The starting design was an antibody Fv modelled against a bacterial mRNA interferase toxin of the RelE/StbE family, part of a type II toxin-antitoxin system.

Target: MWQVLFTEKSEQEIKSSIKKGDISEDDMRVISIWIKQVKKHGPESLGQNSNWNDHALDRQWSGHRASNYSFNGRIIYRVDGKKIIVKVVRITPDHDYS

Starting design: VH: EVQLQQSGAELVRPGALVKLSCKASGFTDTRFYIHWVKQRPEQGLEWIGRIYLGNGDTIYDPKFQGKASITADTSSNTAYLQLSSLTSEDTAVYYCARFWSYTIDDLEDYWGQGTSVTVSS VL: DIQMTQSPASLSVSVGETVTITCRASENVGFFFAWYQQKQGKSPQLLVYAANMLADGVPSRFSGSGSGTQYSLKINSLQSEDFGNYYCQHDTERRPSTFGGGTKLEIK

In silico complex, binder last:
Amino acid sequence: MWQVLFTEKSEQEIKSSIKKGDISEDDMRVISIWIKQVKKHGPESLGQNSNWNDHALDRQWSGHRASNYSFNGRIIYRVDGKKIIVKVVRITPDHDYS
Amino acid sequence: EVQLQQSGAELVRPGALVKLSCKASGFTDTRFYIHWVKQRPEQGLEWIGRIYLGNGDTIYDPKFQGKASITADTSSNTAYLQLSSLTSEDTAVYYCARFWSYTIDDLEDYWGQGTSVTVSS
Amino acid sequence: DIQMTQSPASLSVSVGETVTITCRASENVGFFFAWYQQKQGKSPQLLVYAANMLADGVPSRFSGSGSGTQYSLKINSLQSEDFGNYYCQHDTERRPSTFGGGTKLEIK
Repeated sequence: MWQVLFTEKSEQEIKSSIKKGDISEDDMRVISIWIKQVKKHGPESLGQNSNWNDHALDRQWSGHRASNYSFNGRIIYRVDGKKIIVKVVRITPDHDYS
Repeated sequence: EVQLQQSGAELVRPGALVKLSCKASGFTDTRFYIHWVKQRPEQGLEWIGRIYLGNGDTIYDPKFQGKASITADTSSNTAYLQLSSLTSEDTAVYYCARFWSYTIDDLEDYWGQGTSVTVSS
Repeated sequence: DIQMTQSPASLSVSVGETVTITCRASENVGFFFAWYQQKQGKSPQLLVYAANMLADGVPSRFSGSGSGTQYSLKINSLQSEDFGNYYCQHDTERRPSTFGGGTKLEIK
């Protein structure tokens, strides 16, 4: 059974982004779909739907992956055994994930 | 026990008005959309419109503007579909539904059992 | 409004066969695409959401695929309980929801 864990920082980002209007209700639907998909089928299943644009990251994010929840919105995570640890959930249109 | 419960069948005359109800029960969070869907005998599904139970905001398919009026009573978590100036084209089963795309913990759909409306002279 | 063009309108097939139903959206619908099954006299039931996610309790012989404007529902090794009507759907927060015209799946 896969677990999805959010860091304190990523939880704060979601709350802040909802309050600012940077995460819409449709965006939350997509994030919810992502969570259910990886819990049920694991993170490798994200490659079965090209809408995720799931890919490995490099440089300071080496060992992490990103999925799209919107045109500019990203979920950045890493896999540790059967745990998926979500580090970032925010709009990053310039591909700067710091 | 989570369900959408619809009102009973209606037999009405042309030109009359009918108001159908859809009660949401067993939901822990009722901040979602109730959708109304029409299905004529032996035909497909037609989306009529929706209402947000939280604030009463509605959107309609343009084909149903002036025909349908969707309202809600937030104190009883009940949505209503009012159909006016009924004709034989309004003879159909009317469903209420909550679609799968709702919240982080509840991606299930829920459909009422349908309400049959028969418009007969 | 987004138009959903579903094909074929009907299929006559035998138990054990594999079928594919297709749906084309007039615009990119992304994740906001679903498939429903409706048996005669019953309410529709969700089969697939988000293009490829099986709803709870749906047998693994069902699968959804597609992205953008092109989507498919595949049913492997048809069972007798699979006969009925199938509808594709688009639904988002800000636009009218739309259903495809439906596919009637009949026993041959």

Numbering runs sequentially along each chain and follows no antibody scheme. All structures and binding effects described here were computed, not measured in a laboratory.

The Fv sat mainly along the target helix running from Glu25 to Lys40. Heavy CDR-H3 covered target Ser32, Ile33, Ile35 and Lys36, while light Phe31 reached across to target Asn51 and Trp52. Light Asp91 formed a salt bridge with target Arg29, and light Asp56 paired with target Lys36 and Lys40.

The first round combined heavy S101N and I104V with light G30A. Ser101 had grazed target Arg29, Ile104 had rested on target Ser32 and Ile35, and Gly30 had brushed target Asn51. Predicted binding held steady, and the swaps were dropped. Asn101 settled against Arg29, Val104 lost steady contact and Ala30 changed little, so gains and losses may have cancelled.

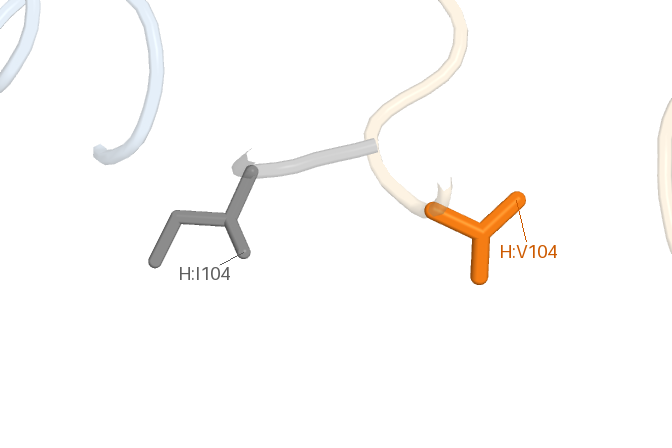
Heavy I104V, with the old binder overlaid on the new pose, shows the old side chain in gray and the new in orange; target residues, blue in close-ups, are too distant to appear. Each close-up shows one of several predicted models, with close polar atoms joined by dashes; the text goes by what most predictions agree on, which may be fewer bonds.

Light L54V shortened a CDR-L2 residue that had just reached target Lys40. The swap was classed as neutral for predicted affinity and left behind. Val54 made no lasting contact, suggesting that the original touch mattered little.

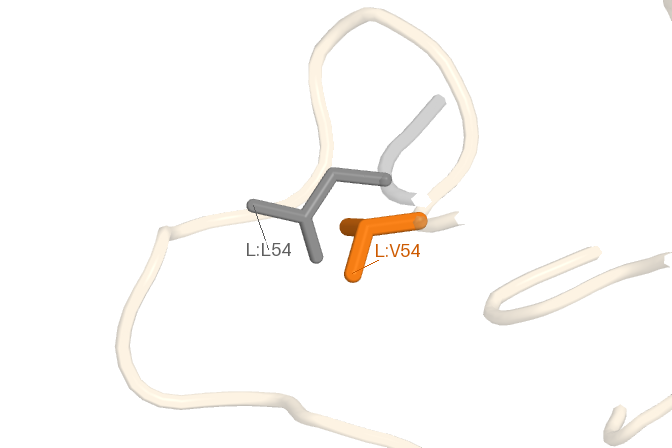
Light L54V is shown with no target residue near enough to draw.

Heavy S101K put a positive charge where serine had skimmed target Arg29. It had no appreciable effect on modelled binding and was not kept. Lys101 only brushed target Glu25. Heavy Tyr102 gained packing as heavy Trp100 and Ile104 lost theirs, apparently an even trade.

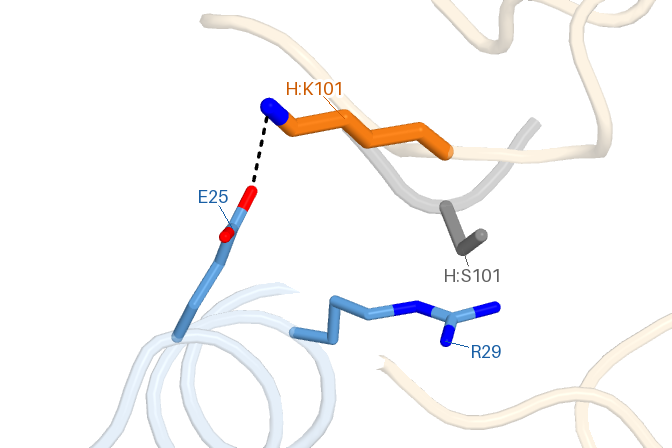
Heavy S101K is shown with target Glu25 and Arg29.

Heavy Y33R replaced a CDR-H1 tyrosine in faint contact with target Glu25. This form was predicted to perform better than the starting design and became the best design so far. Arg33 made a salt bridge with Glu25, probably supplying the charge partner that tyrosine could not.

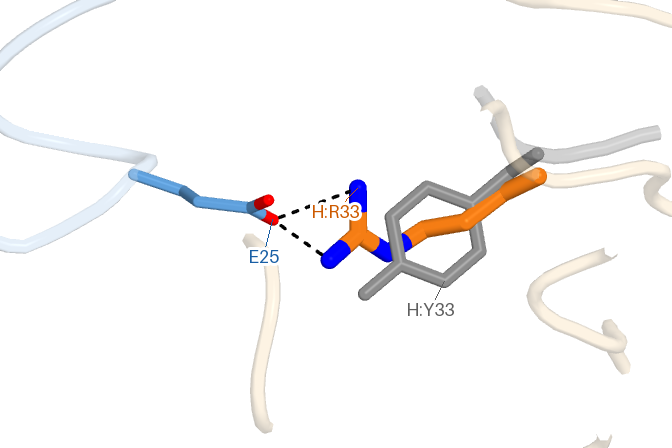
Heavy Y33R is shown with target Glu25.

Light F32L removed a CDR-L1 ring that had lain against target Asp26, Arg29 and Val30. Taken alone, the variant was expected to bind less tightly than the best design so far, so phenylalanine stayed. Leu32 kept Asp26 and Arg29 but missed Val30. New contacts with target Asn49 and Asn51 elsewhere apparently could not repay that lost hydrophobic packing.

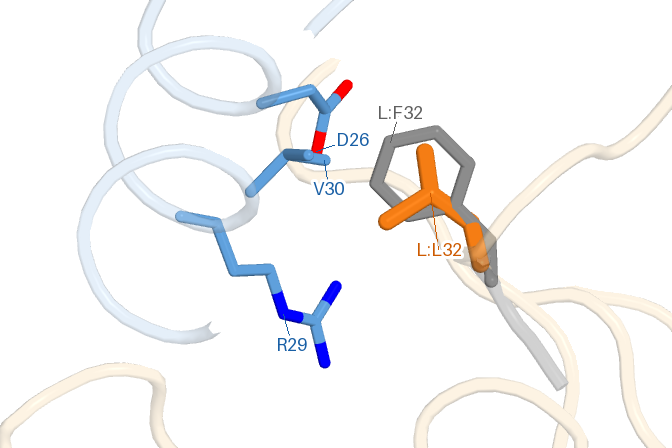
Light F32L is shown with target Asp26, Arg29 and Val30.

Heavy Y52K changed a CDR-H2 residue with no steady hold on the target. The calculations suggested better binding, and the swap was carried forward. Lys52 came just within reach of target Glu25. Extra positive charge beside that acid plausibly helped, even though heavy Arg33 now lay near the like-charged target Arg29.

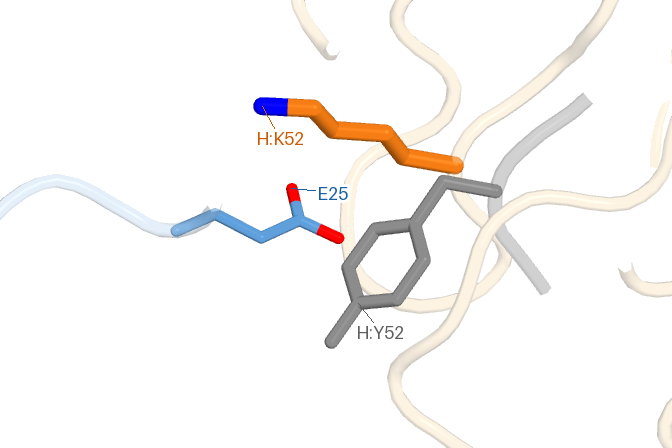
Heavy Y52K is shown with target Glu25.

Light E93Y replaced a CDR-L3 glutamate that had sat near the target acids Glu25 and Asp26, leaning on the first and making a backbone hydrogen bond to the second. Binding stayed level, per the model, and the swap was set aside. Tyr93 kept the bond and lay against both acids and target Arg29. Removing the charge clash brought no clear gain, perhaps because heavy Ile104 slipped off target Ser32.

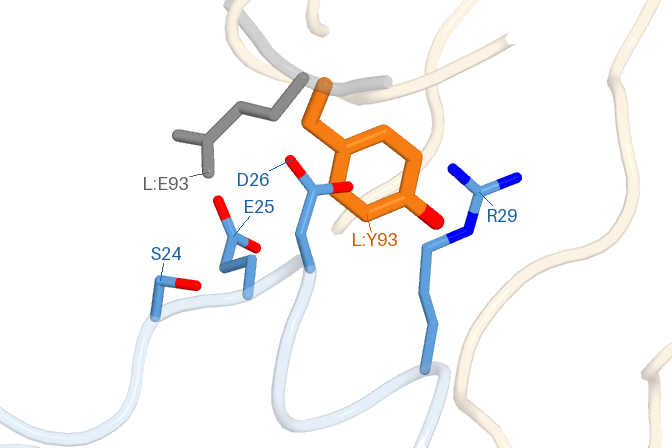
Light E93Y is shown with target Ser24, Glu25, Asp26 and Arg29.

Heavy D105G removed a CDR-H3 side chain that had no consistent target contact. It was classed as neutral for computed affinity and not retained. Gly105 grazed target Ser32, while the light chain gained a hydrogen bond to target Glu25 and lost bonds to target Asn49. The aspartate seemed dispensable.

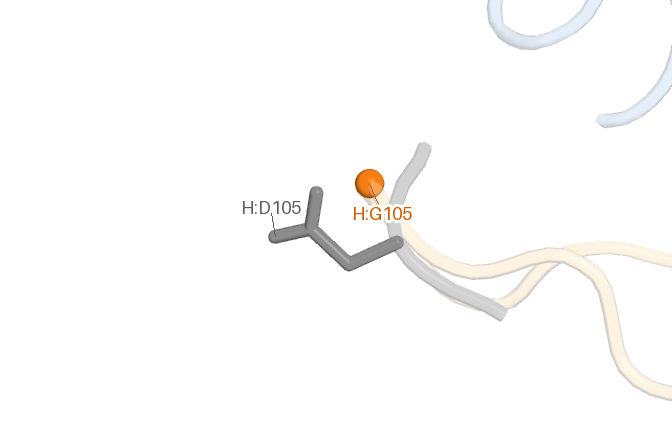
Heavy D105G is shown with the old binder overlaid on the new pose and no target residue close enough to draw.

Light T92I altered a CDR-L3 threonine lightly touching target Asp26 and Arg29. The swap impaired predicted binding and was discarded. Ile92 touched the same residues just as lightly, but heavy Trp100 lost its backbone hydrogen bond to Arg29. A larger, nonpolar side chain may have unsettled this charged area.

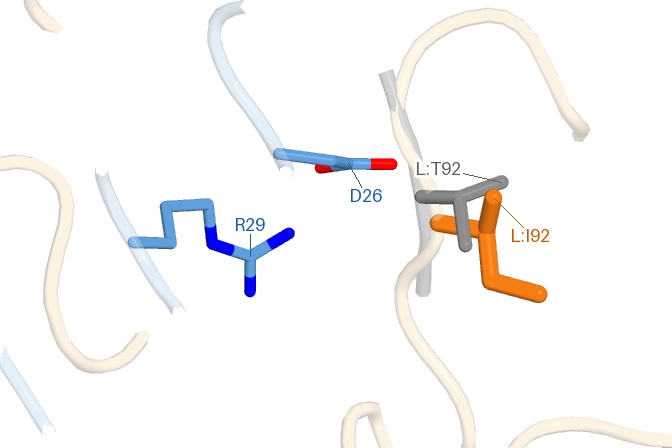
Light T92I is shown with target Asp26 and Arg29.

Light T92S trimmed that same threonine at the edge of target Asp26 and Arg29. This form was modelled on a par with the best design so far, which stood. Ser92 preserved both faint contacts, consistent with a position that suits a small hydroxyl side chain.

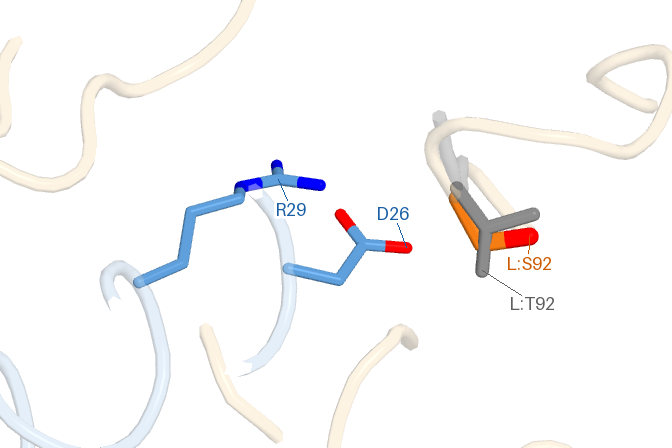
Light T92S is shown with target Asp26 and Arg29.

Light V29I enlarged a CDR-L1 residue that did not engage the target. The variant was expected to bind about as tightly as before and was not adopted. Ile29 also stayed clear of the target, which likely explained the indifference.

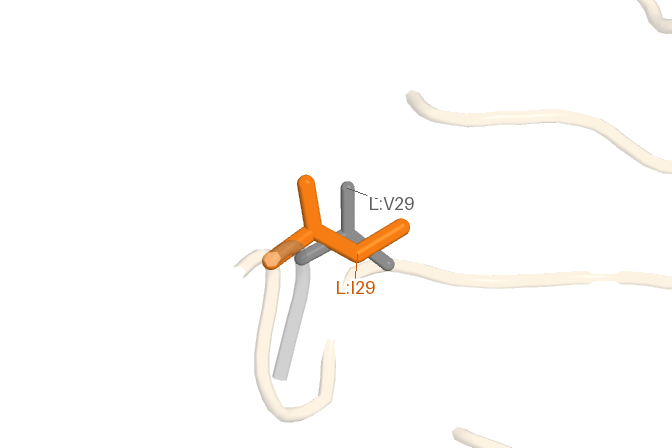
Light V29I is shown with no target residue within drawing range.

The next round joined heavy S101A, Y102I and I104V in CDR-H3. Ser101 had grazed target Arg29, Tyr102 had leaned on it, and Ile104 had covered target Ser32 and Ile35. The prediction pointed to better binding, and all three swaps entered the best design so far. Ala101 made a backbone hydrogen bond to Arg29 and took over packing on target Ile33 from heavy Trp100. Val104 kept the old contacts and added a backbone bond to Ser32, while Ile102 lost touch. Smaller side chains may have let the loop sit closer, but no swap could be credited alone, and I104V had also appeared in a neutral combination.

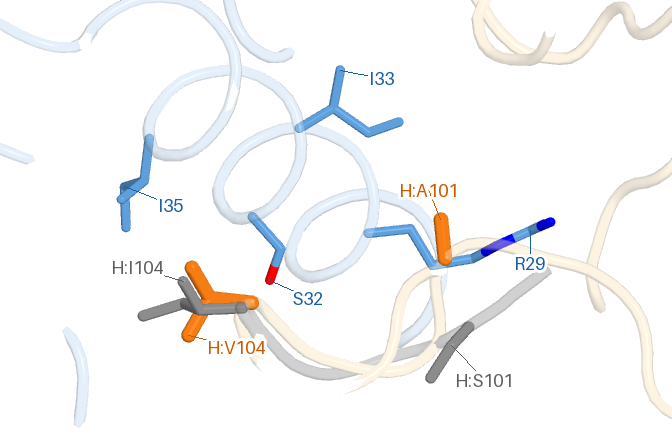
Heavy I104V and S101A are shown with target Arg29, Ser32, Ile33 and Ile35.

Light F32L, Y49P and D91L were then tried together. Phe32 had covered target Asp26 and Val30, framework Tyr49 had rested on target Ile33, and Asp91 had held target Arg29 by a salt bridge and a backbone hydrogen bond. Modelled binding fell sharply, and the set was rejected. Leu32 kept only Asp26, Pro49 lost contact, and Leu91 merely brushed Asp26. Losing hydrophobic cover and a charge pair together was the likely cause, though their shares could not be separated.

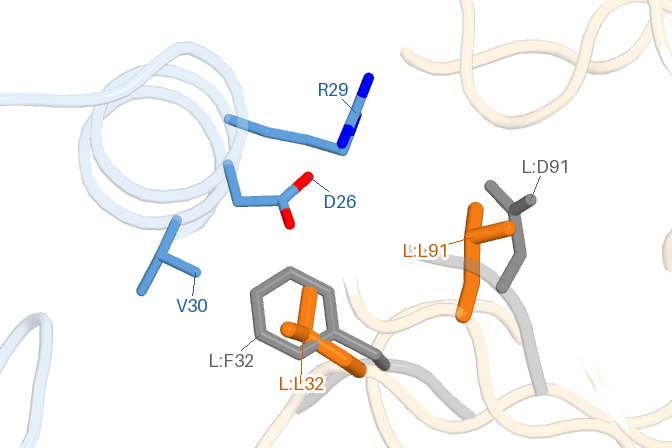
Light F32L and D91L are shown with target Asp26, Arg29 and Val30.

Another round combined the reversion heavy I102Y with light F31Q and E93Y. Ile102 had lacked steady contact, Phe31 had lain on target Val30, Asn51 and Trp52, and Glu93 had still faced target Glu25 and Asp26. The set was classed as enhancing predicted affinity and carried forward. Gln31 retained the packing and hydrogen-bonded to target Asn49, while light Gly30, Gly66 and Gly68 gained backbone bonds to Asn51. Tyr93 again covered the acids and target Arg29, and Tyr102 made no steady contact. The new polar network was a plausible explanation, since E93Y alone had been neutral, but F31Q was never isolated.

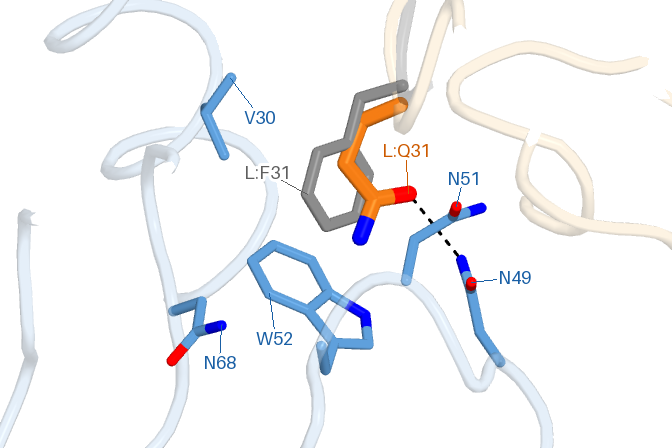
Light F31Q is shown with target Val30, Asn49, Asn51, Trp52 and Asn68.

Light Y49R put a charge in place of the framework ring on target Ile33. It severely impaired computed binding, so tyrosine remained. Arg49 found no steady partner, the pose shifted, and heavy Ala101 lost its hold on target Arg29 and Ile33. The ring probably helped seat the whole Fv on this hydrophobic spot.

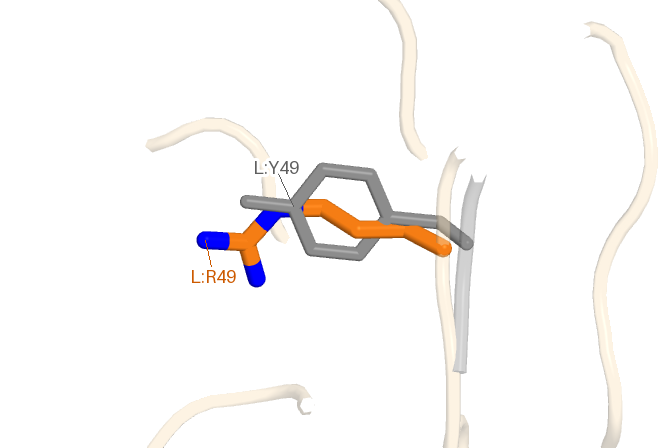
Light Y49R is shown with the old binder overlaid on the new pose and no target residue near enough to draw.

Heavy V104L came with light F32Y and R94K. Val104 had packed against target Ser32 and Ile35 with a backbone bond to Ser32, Phe32 had covered target Asp26 and Val30, and Arg94 had made a backbone bond to Asp26. This form was predicted to perform worse than the best design so far and was dropped. Tyr32 added a hydrogen bond to the Asp26 backbone and Lys94 kept its bond, but Leu104 lost the one to Ser32, as did light Gly30 to target Asn51. Those losses may have outweighed the gain, though no single swap could be blamed.

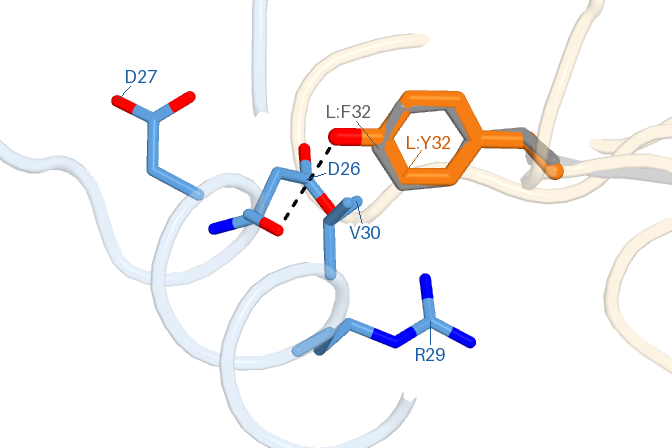
Light F32Y is shown with target Asp26, Asp27, Arg29 and Val30.

Light T92S returned in the updated background, where threonine still skimmed target Asp26 and Arg29. The variant was expected to bind about equally well and was not taken up. Ser92 kept both touches, and light Gly66 lost its bond to target Asn51 at no apparent cost.

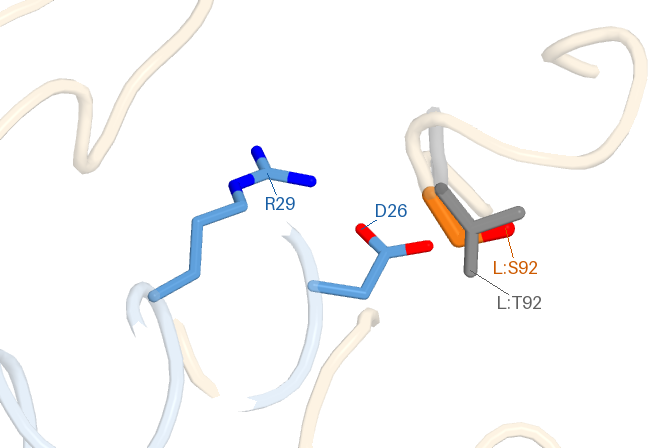
Light T92S is shown in the updated design with target Asp26 and Arg29.

The best design overall carried heavy Y33R, Y52K, S101A and I104V with light F31Q and E93Y. It was predicted to bind far better than the starting design, with a confidently modelled interface.

Final design: VH: EVQLQQSGAELVRPGALVKLSCKASGFTDTRFRIHWVKQRPEQGLEWIGRIKLGNGDTIYDPKFQGKASITADTSSNTAYLQLSSLTSEDTAVYYCARFWAYTVDDLEDYWGQGTSVTVSS VL: DIQMTQSPASLSVSVGETVTITCRASENVGQFFAWYQQKQGKSPQLLVYAANMLADGVPSRFSGSGSGTQYSLKINSLQSEDFGNYYCQHDTYRRPSTFGGGTKLEIK

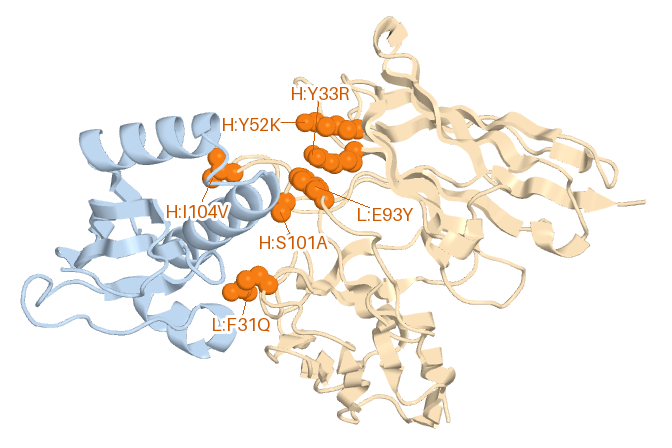
The final complex is shown with the target in pale blue, the binder in pale orange and side chains that differ from the start as orange spheres.

Against this target, the predictions favored positive charge facing its Glu25. Heavy Arg33 and Lys52 each helped on their own, and both formed salt bridges there in the final model. The predictions also favored keeping aromatic rings at light 32 and 49, over target Val30 and Ile33. Light Asp91 was the natural partner for target Arg29, although it was only replaced alongside other swaps.

With evidence from combined swaps only, the models preferred compact side chains at heavy 101 and 104, where the backbone bonded to the target helix. The same caveat applied to glutamine at light 31, beside target Asn49 and Asn51, and uncharged tyrosine at light 93, over the target's acids. The changes to avoid, by these predictions, were leucine at light 32, loss of the ring at light 49, and a bulkier nonpolar residue in place of threonine or serine at light 92.